# Substitutions in a minibinder against integration host factor alpha

The target is integration host factor subunit alpha from Alphaproteobacteria, part of a DNA-bending protein. The site spans helices and strands, with hydrophobic side chains bordered by charged ones.

Target sequence: MNKTLTRADLAEAIYSKVGISKVESSDIVDQIFEEIILELIDGKSVKLSSFGSFMVRDKKQRIGRNPKTKEEAVINARRVVVFRASKELKNKVIND

The binder has 83 residues, with a short strand followed by four helices.

Starting sequence: DPWELEFDLDEFIEAFDHSDKPIDYLAKNMPLPDGSERQQQRLAILILAYLFGRVLERRGYSPERIAEAEARLAEALFEELDQ

The two are predicted to dock like this:
């Protein structure tokens, strides 16, 4: 049976497997998601030593092609996040 | 570079703020072009475990406790996905 892990499941795992109180575990889950978001909103990079980096880049408006109709369409200007993995992270993902 | 992953900033922020299923979000939105589904899930879990460790550091936990906590969280999440 496939299980989709929720934010509540994260807090429970921290409480039961790591041994941090229920209240602190819930607060930590909220802070995990804030750890990066506030820097990225300001357009700043987030570098995680020996893990990787998150960077914000501006993408210009351009013409794209609708995959269903093959018609050209305007793709609006936007900001994107680029994640670049370190060598150490790549090794962990590939080698288990 | 297959390890240089790109996603929409507004979608990324909204998913982190409002997603009930952060591992699913990361696995779908940070695909490895040649990666298996399991490798993509491992990447998502490792990202979350690293962020967890940074939060613990800001909360004053010792380096030894942080290392143990990161490992325990990652292991627990991997076990949940193997069910």
């Amino acid at each position: 049976m496939n299980k989709t892990l929720t934010r509540a499941d994260l807090a429970e795992a921290i409480y039961s497997k790591v041994g941090i109180s229920k209240v602190e575990s819930s607060d930590i889950v909220d802070q995990i998601f804030e750890e990066i978001i506030l820097e990225l909103i300001d357009g700043k990079s987030v570098k995680l030593s020996s893990f990787g980096s998150f960077m914000v880049r501006d993408k210009k408006q351009r013409i794209g092609r609708n995959p269903k109709t093959k018609e050209e369409a305007v793709i609006n200007a936007r900001r994107v996040v680029v994640f670049r993995a370190s060598k150490e992270l790549k090794n962990k993902v590939i080698n288990d | 570079d297959p390890w240089e992953l790109e996603f929409d900033l507004d979608e990324f922020i909204e998913a982190f703020d409002h997603s009930d299923k952060p591992i699913d979000y990361l696995a779908k939105n940070m695909p490895l072009p040649d990666g298996s589904e399991r490798q993509q899930q491992r990447l998502a879990i490792l990202i979350l475990a690293y962020l967890f460790g940074r939060v613990l550091e800001r909360r004053g936990y010792s380096p030894e406790r942080i290392a143990e906590a990161e490992a325990r969280l990652a292991e627990a999440l991997f076990e949940e996905l193997d069910q």

All structures and outcomes here reflect a computed picture of the interface, and none is measured in a laboratory.

## D17R

Q: Binder D17, in helix 1, only grazes target R7 and I37. How does arginine compare?

A: Predicted affinity is about the same, and the starting design remains the running best. The arginine contacts target I37 and forms a salt bridge with E34, but contacts lost elsewhere may offset this.

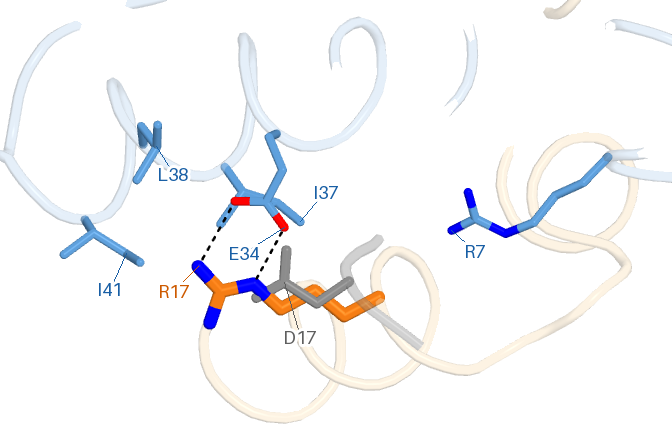
D17R, with the old side chain gray, the new one orange, and target residues including R7, E34 and I37 blue. The close-ups each come from a single predicted structure, whose polar contacts are dashed; some don't hold up in repeat predictions, and the text doesn't count them.

## L48I

Q: Binder L48, in helix 3, sits just within reach of target I32 and F33. What does its isomer isoleucine do?

A: Predicted affinity increases, and this candidate becomes the running best. The isoleucine nestles against target L10, I32 and F33. Branching closer to the backbone probably fits this hydrophobic patch better.

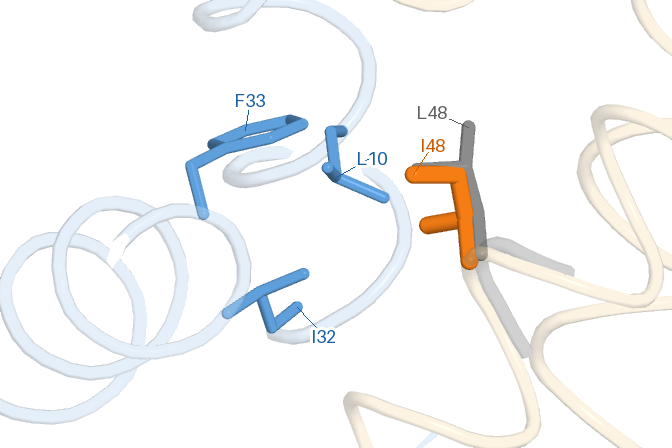
L48I with target L10, I32 and F33.

## L81A

Q: Binder L81, in helix 4, rests on target L5. What follows from trimming it to alanine?

A: The calculation shows no clear preference, so leucine stays. The alanine makes a backbone hydrogen bond with target K3, while binder I45 picks up target L5, perhaps compensating for the shorter side chain.

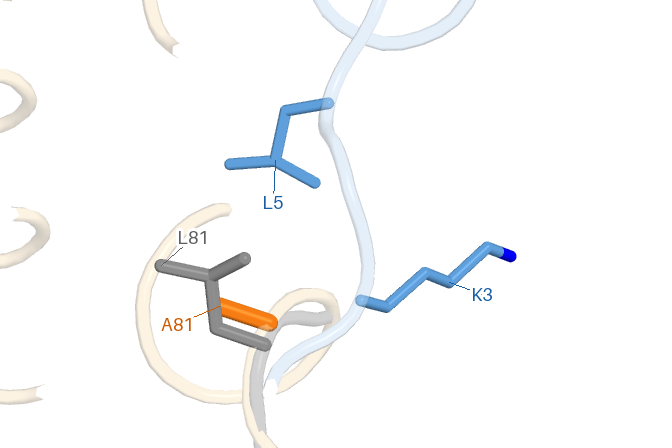
L81A with target K3 and L5.

## R42A and V55I

Q: In binder helix 3, R42 lightly brushes target K92, V93 and D96, while V55 lies against target I28, Q31 and I32. How do R42A and V55I fare together?

A: Predicted affinity decreases, and both are dropped. Binder A42 has no lasting target contact. Binder I55 adds target E35 to its neighbors, but binder R58 and R59 lose packing against target E35 and E24, respectively. The lost charge or crowding by isoleucine could be responsible; the pair does not separate them.

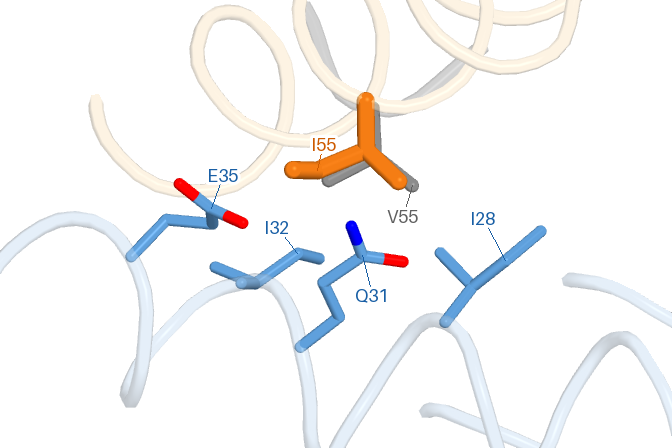
V55I with target I28, Q31, I32 and E35.

## D17R and Y50K

Q: Binder D17 grazes target R7. Binder Y50, in helix 3, contacts target L48 and F51 and hydrogen-bonds to the backbone of S49. What happens with D17R and Y50K combined?

A: The pair is favored by the calculation and joins L48I in the running best. Binder R17 forms a salt bridge with target E34 and touches I37. Binder K50 still meets target L48 and F51, presumably through its hydrocarbon stem, but lacks the hydrogen bond. D17R alone is neutral in the starting design, which hints at Y50K or the combination, though Y50K is never tested alone.

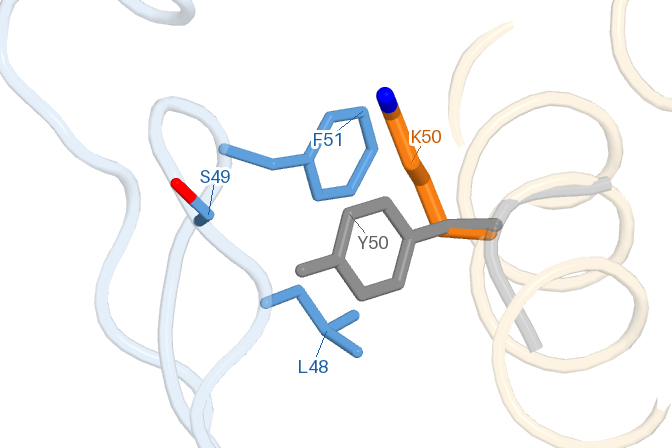
Y50K with target L48, S49 and F51.

## S19G

Q: Binder S19, in a loop, hydrogen-bonds through its backbone to target R7. Does glycine change the prediction?

A: Predicted affinity holds level, and serine is kept. Glycine makes only marginal contact with target R7, suggesting that this hydrogen bond contributes little.

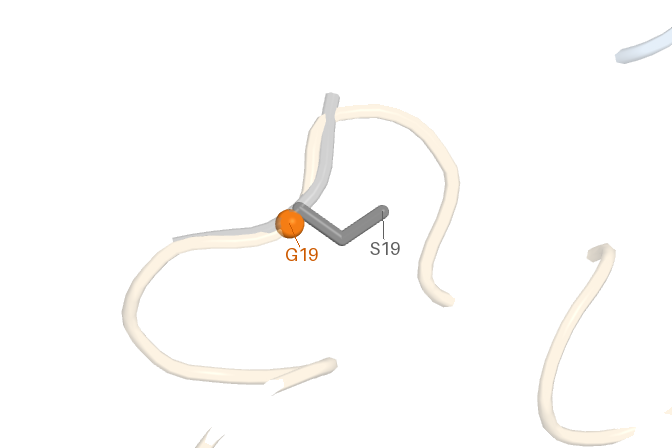
S19G, with no target residue near enough to draw.

## L77F

Q: Binder L77, in helix 4, leans on target L5. How does the larger phenylalanine do?

A: This candidate roughly ties in the calculation and is set aside. The ring reaches target L5, D9, L10 and A13, but binder L81 loses touch with target L5, so packing may simply be redistributed.

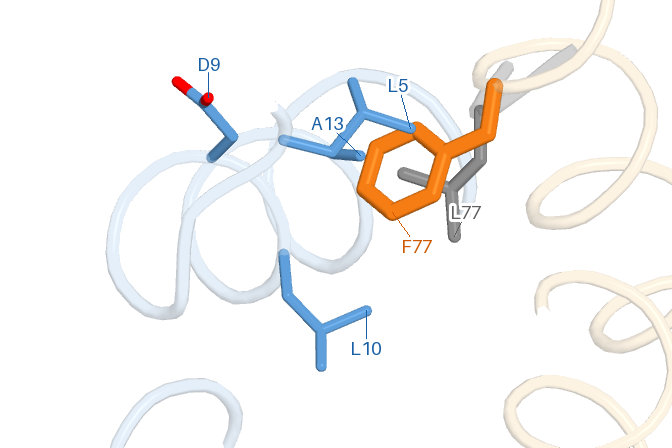
L77F with target L5, D9, L10 and A13.

## L5F

Q: The binder's own L5, in its strand, touches target F83 and shares a backbone hydrogen bond with it. What does phenylalanine do here?

A: Predicted affinity increases, and L5F enters the running best. The backbone bond persists, although packing against target F83 does not. Nearby, binder W3 gains a backbone hydrogen bond with target A85. Phenylalanine suits strands, so the benefit may come indirectly from longer strand pairing.

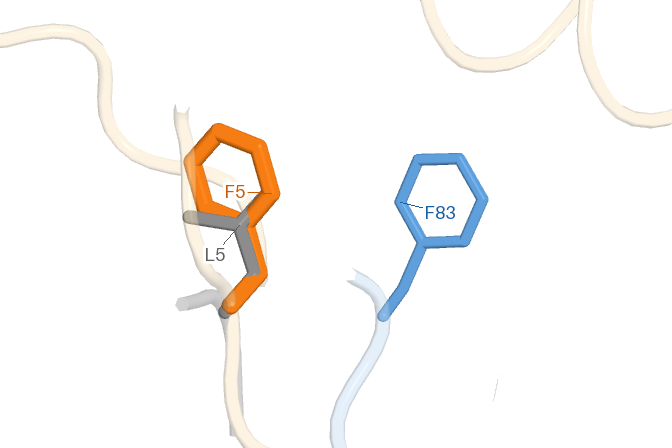
L5F with target F83.

## R72K

Q: Binder R72, in helix 4, lies against target V18. What is the effect of lysine?

A: Computed affinity hardly moves, and arginine stays. Lysine keeps the contact, probably because it offers a similar hydrocarbon stem, though binder R65 loses its hydrogen bond to the target V18 backbone.

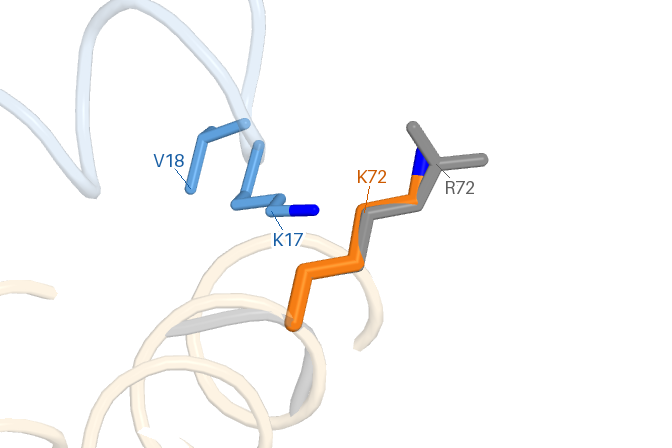
R72K with target K17 and V18.

## F7I

Q: Binder F7, in the strand, meets target V81 through both packing and a backbone hydrogen bond. How does isoleucine compare?

A: Predicted affinity decreases sharply, so phenylalanine is retained. The backbone bond survives, but packing against target V81 disappears. Binder W3 also loses its bond with target A85, and binder L46 loses target L89 and K92. The ring may help seat the strand and the interface beyond it.

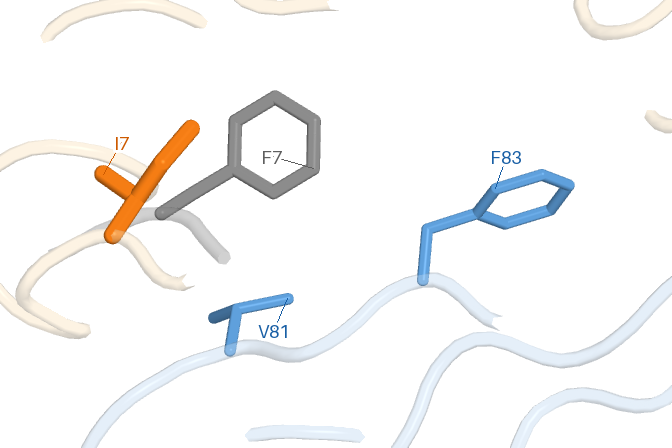
F7I with target V81 and F83.

## L9Y

Q: Binder L9, in helix 1, contacts target R79 and V81 and makes a backbone hydrogen bond with R79. What happens with tyrosine?

A: The calculation rates the two about equally, leaving the running best unchanged. Tyrosine keeps the backbone bond and lies against target V56, R79 and V80, apparently trading one adequate fit for another.

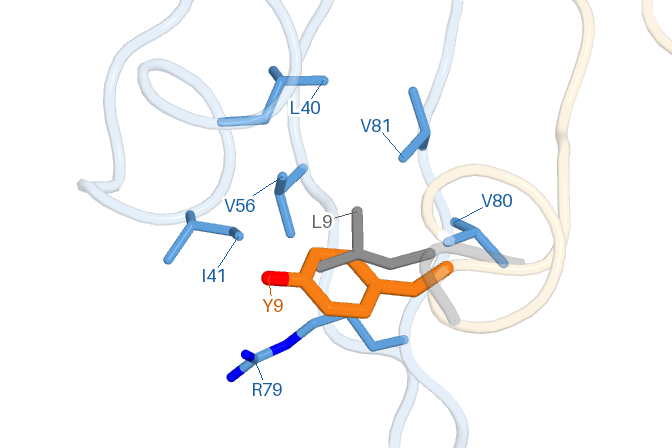
L9Y with target residues including V56, R79, V80 and V81.

## F12I and R17M

Q: In binder helix 1, F12 touches target L40 and V81, while R17 forms a salt bridge with target E34 and contacts I37. What do F12I and R17M do together?

A: Predicted affinity stays about level, and neither is carried forward. Binder I12 contacts target I37 instead, and binder M17 touches target E34 and I37 without a salt bridge. That bridge appears dispensable, although the substitutions could mask each other's effects.

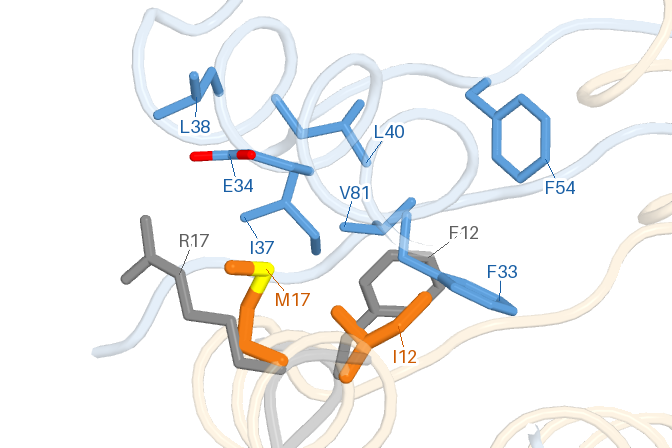
F12I and R17M with target residues including E34, I37, L40 and V81.

## L9E and R58K

Q: Binder L9 sits against target R79 and V81. Binder R58, in helix 3, rests on target E35 and forms salt bridges with E35 and E39. How does a candidate with L9E and R58K fare?

A: There is no clear change in predicted affinity, so the running best stands. Binder E9 keeps leucine's contacts, including the backbone bond, and adds a salt bridge with target R79. Binder K58 preserves its position's bridges, suggesting that either positive side chain can serve.

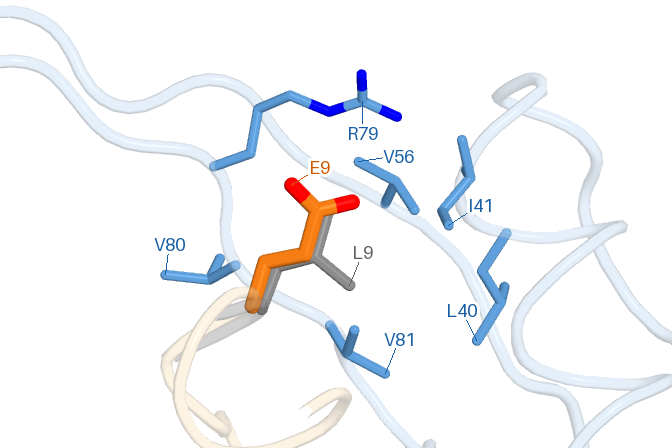
L9E with target residues including R79, V80 and V81.

## A15Q

Q: Binder A15, in helix 1, has only glancing contact with target R7. What does the longer glutamine do?

A: The calculation is indifferent, and alanine stays. Glutamine finds no consistent partner on the target, so this position probably matters little to the interface.

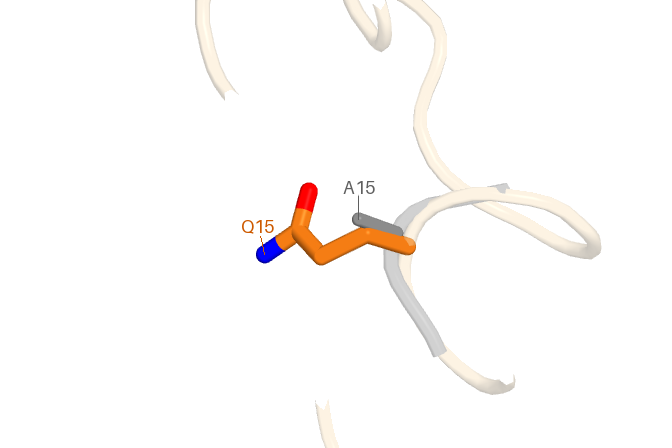
A15Q, with no target residue close enough to show.

## L51A

Q: Binder L51, in helix 3, presses against target I36. What follows from shortening it to alanine?

A: Predicted affinity is essentially unchanged, and leucine is kept. Alanine only skims target I32, I36 and L48. Binder F12 now reaches target I36, which may make up for the loss.

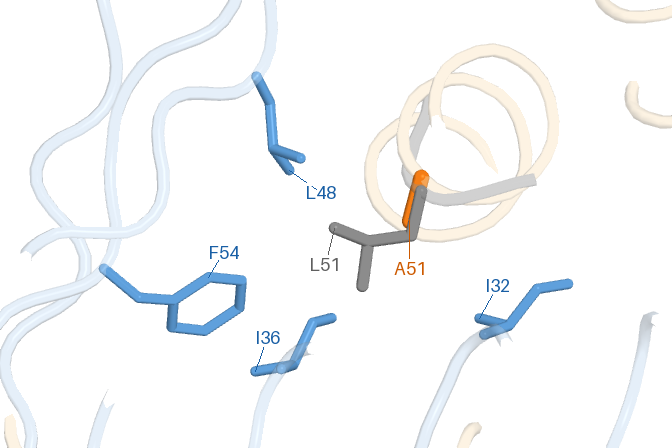
L51A with target I32, I36, L48 and F54.

## R59S

Q: Binder R59, in helix 3, forms a salt bridge with target E24, hydrogen-bonds to Q31 and touches I28. How does serine compare?

A: Modelled affinity remains about the same, and the substitution is not adopted. Serine has no stable target contact, and binder Y61 and R65 also lose hydrogen bonds. The contacts do not explain why so much loss is tolerated.

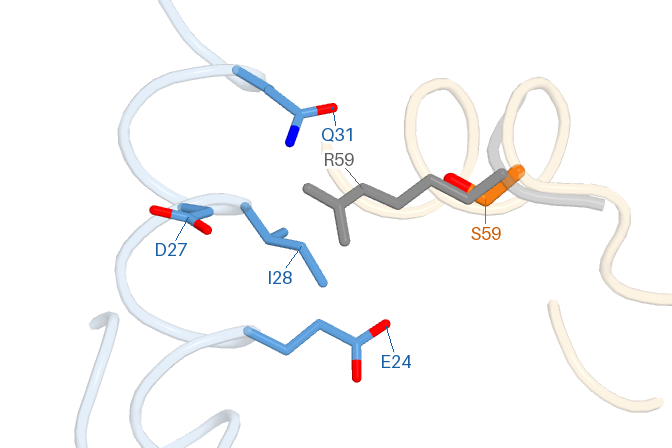
R59S with target E24, D27, I28 and Q31.

## The overall best design

The best candidate carries L5F, D17R, L48I and Y50K, and its predicted affinity is far higher than that of the starting design.

Final sequence: DPWEFEFDLDEFIEAFRHSDKPIDYLAKNMPLPDGSERQQQRLAILIIAKLFGRVLERRGYSPERIAEAEARLAEALFEELDQ

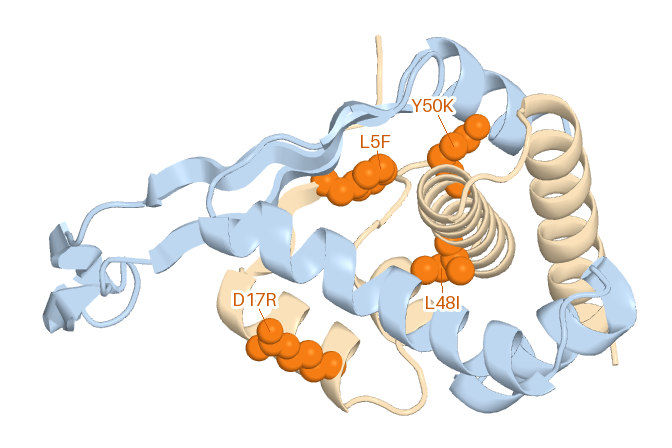
The final complex, with the target pale blue, the binder pale orange, and side chains that differ from the start as orange spheres.

## What this target wants from a binder

The predictions favor a binder strand that pairs with the target backbone, with binder positions 3, 5, 7 and 9 meeting target A85, F83, V81 and R79. Phenylalanine is preferred over leucine at position 5 and strongly over isoleucine at 7. Position 9 accepts leucine, tyrosine or, alongside R58K, glutamate, all of which keep the backbone bond.

In binder helix 3, the calculation favors isoleucine at 48 against the hydrophobic patch around target L10 and F33. Binder K50, beside target L48 and F51, and binder R17, near target E34, are favored as a pair.

The predictions argue against F7I and against combining R42A with V55I. They give little reason to add bulk at binder positions 15 or 77, and they tolerate smaller side chains at 19, 51, 59 and 81, each taken singly. An added contact or salt bridge does not by itself ensure higher predicted affinity.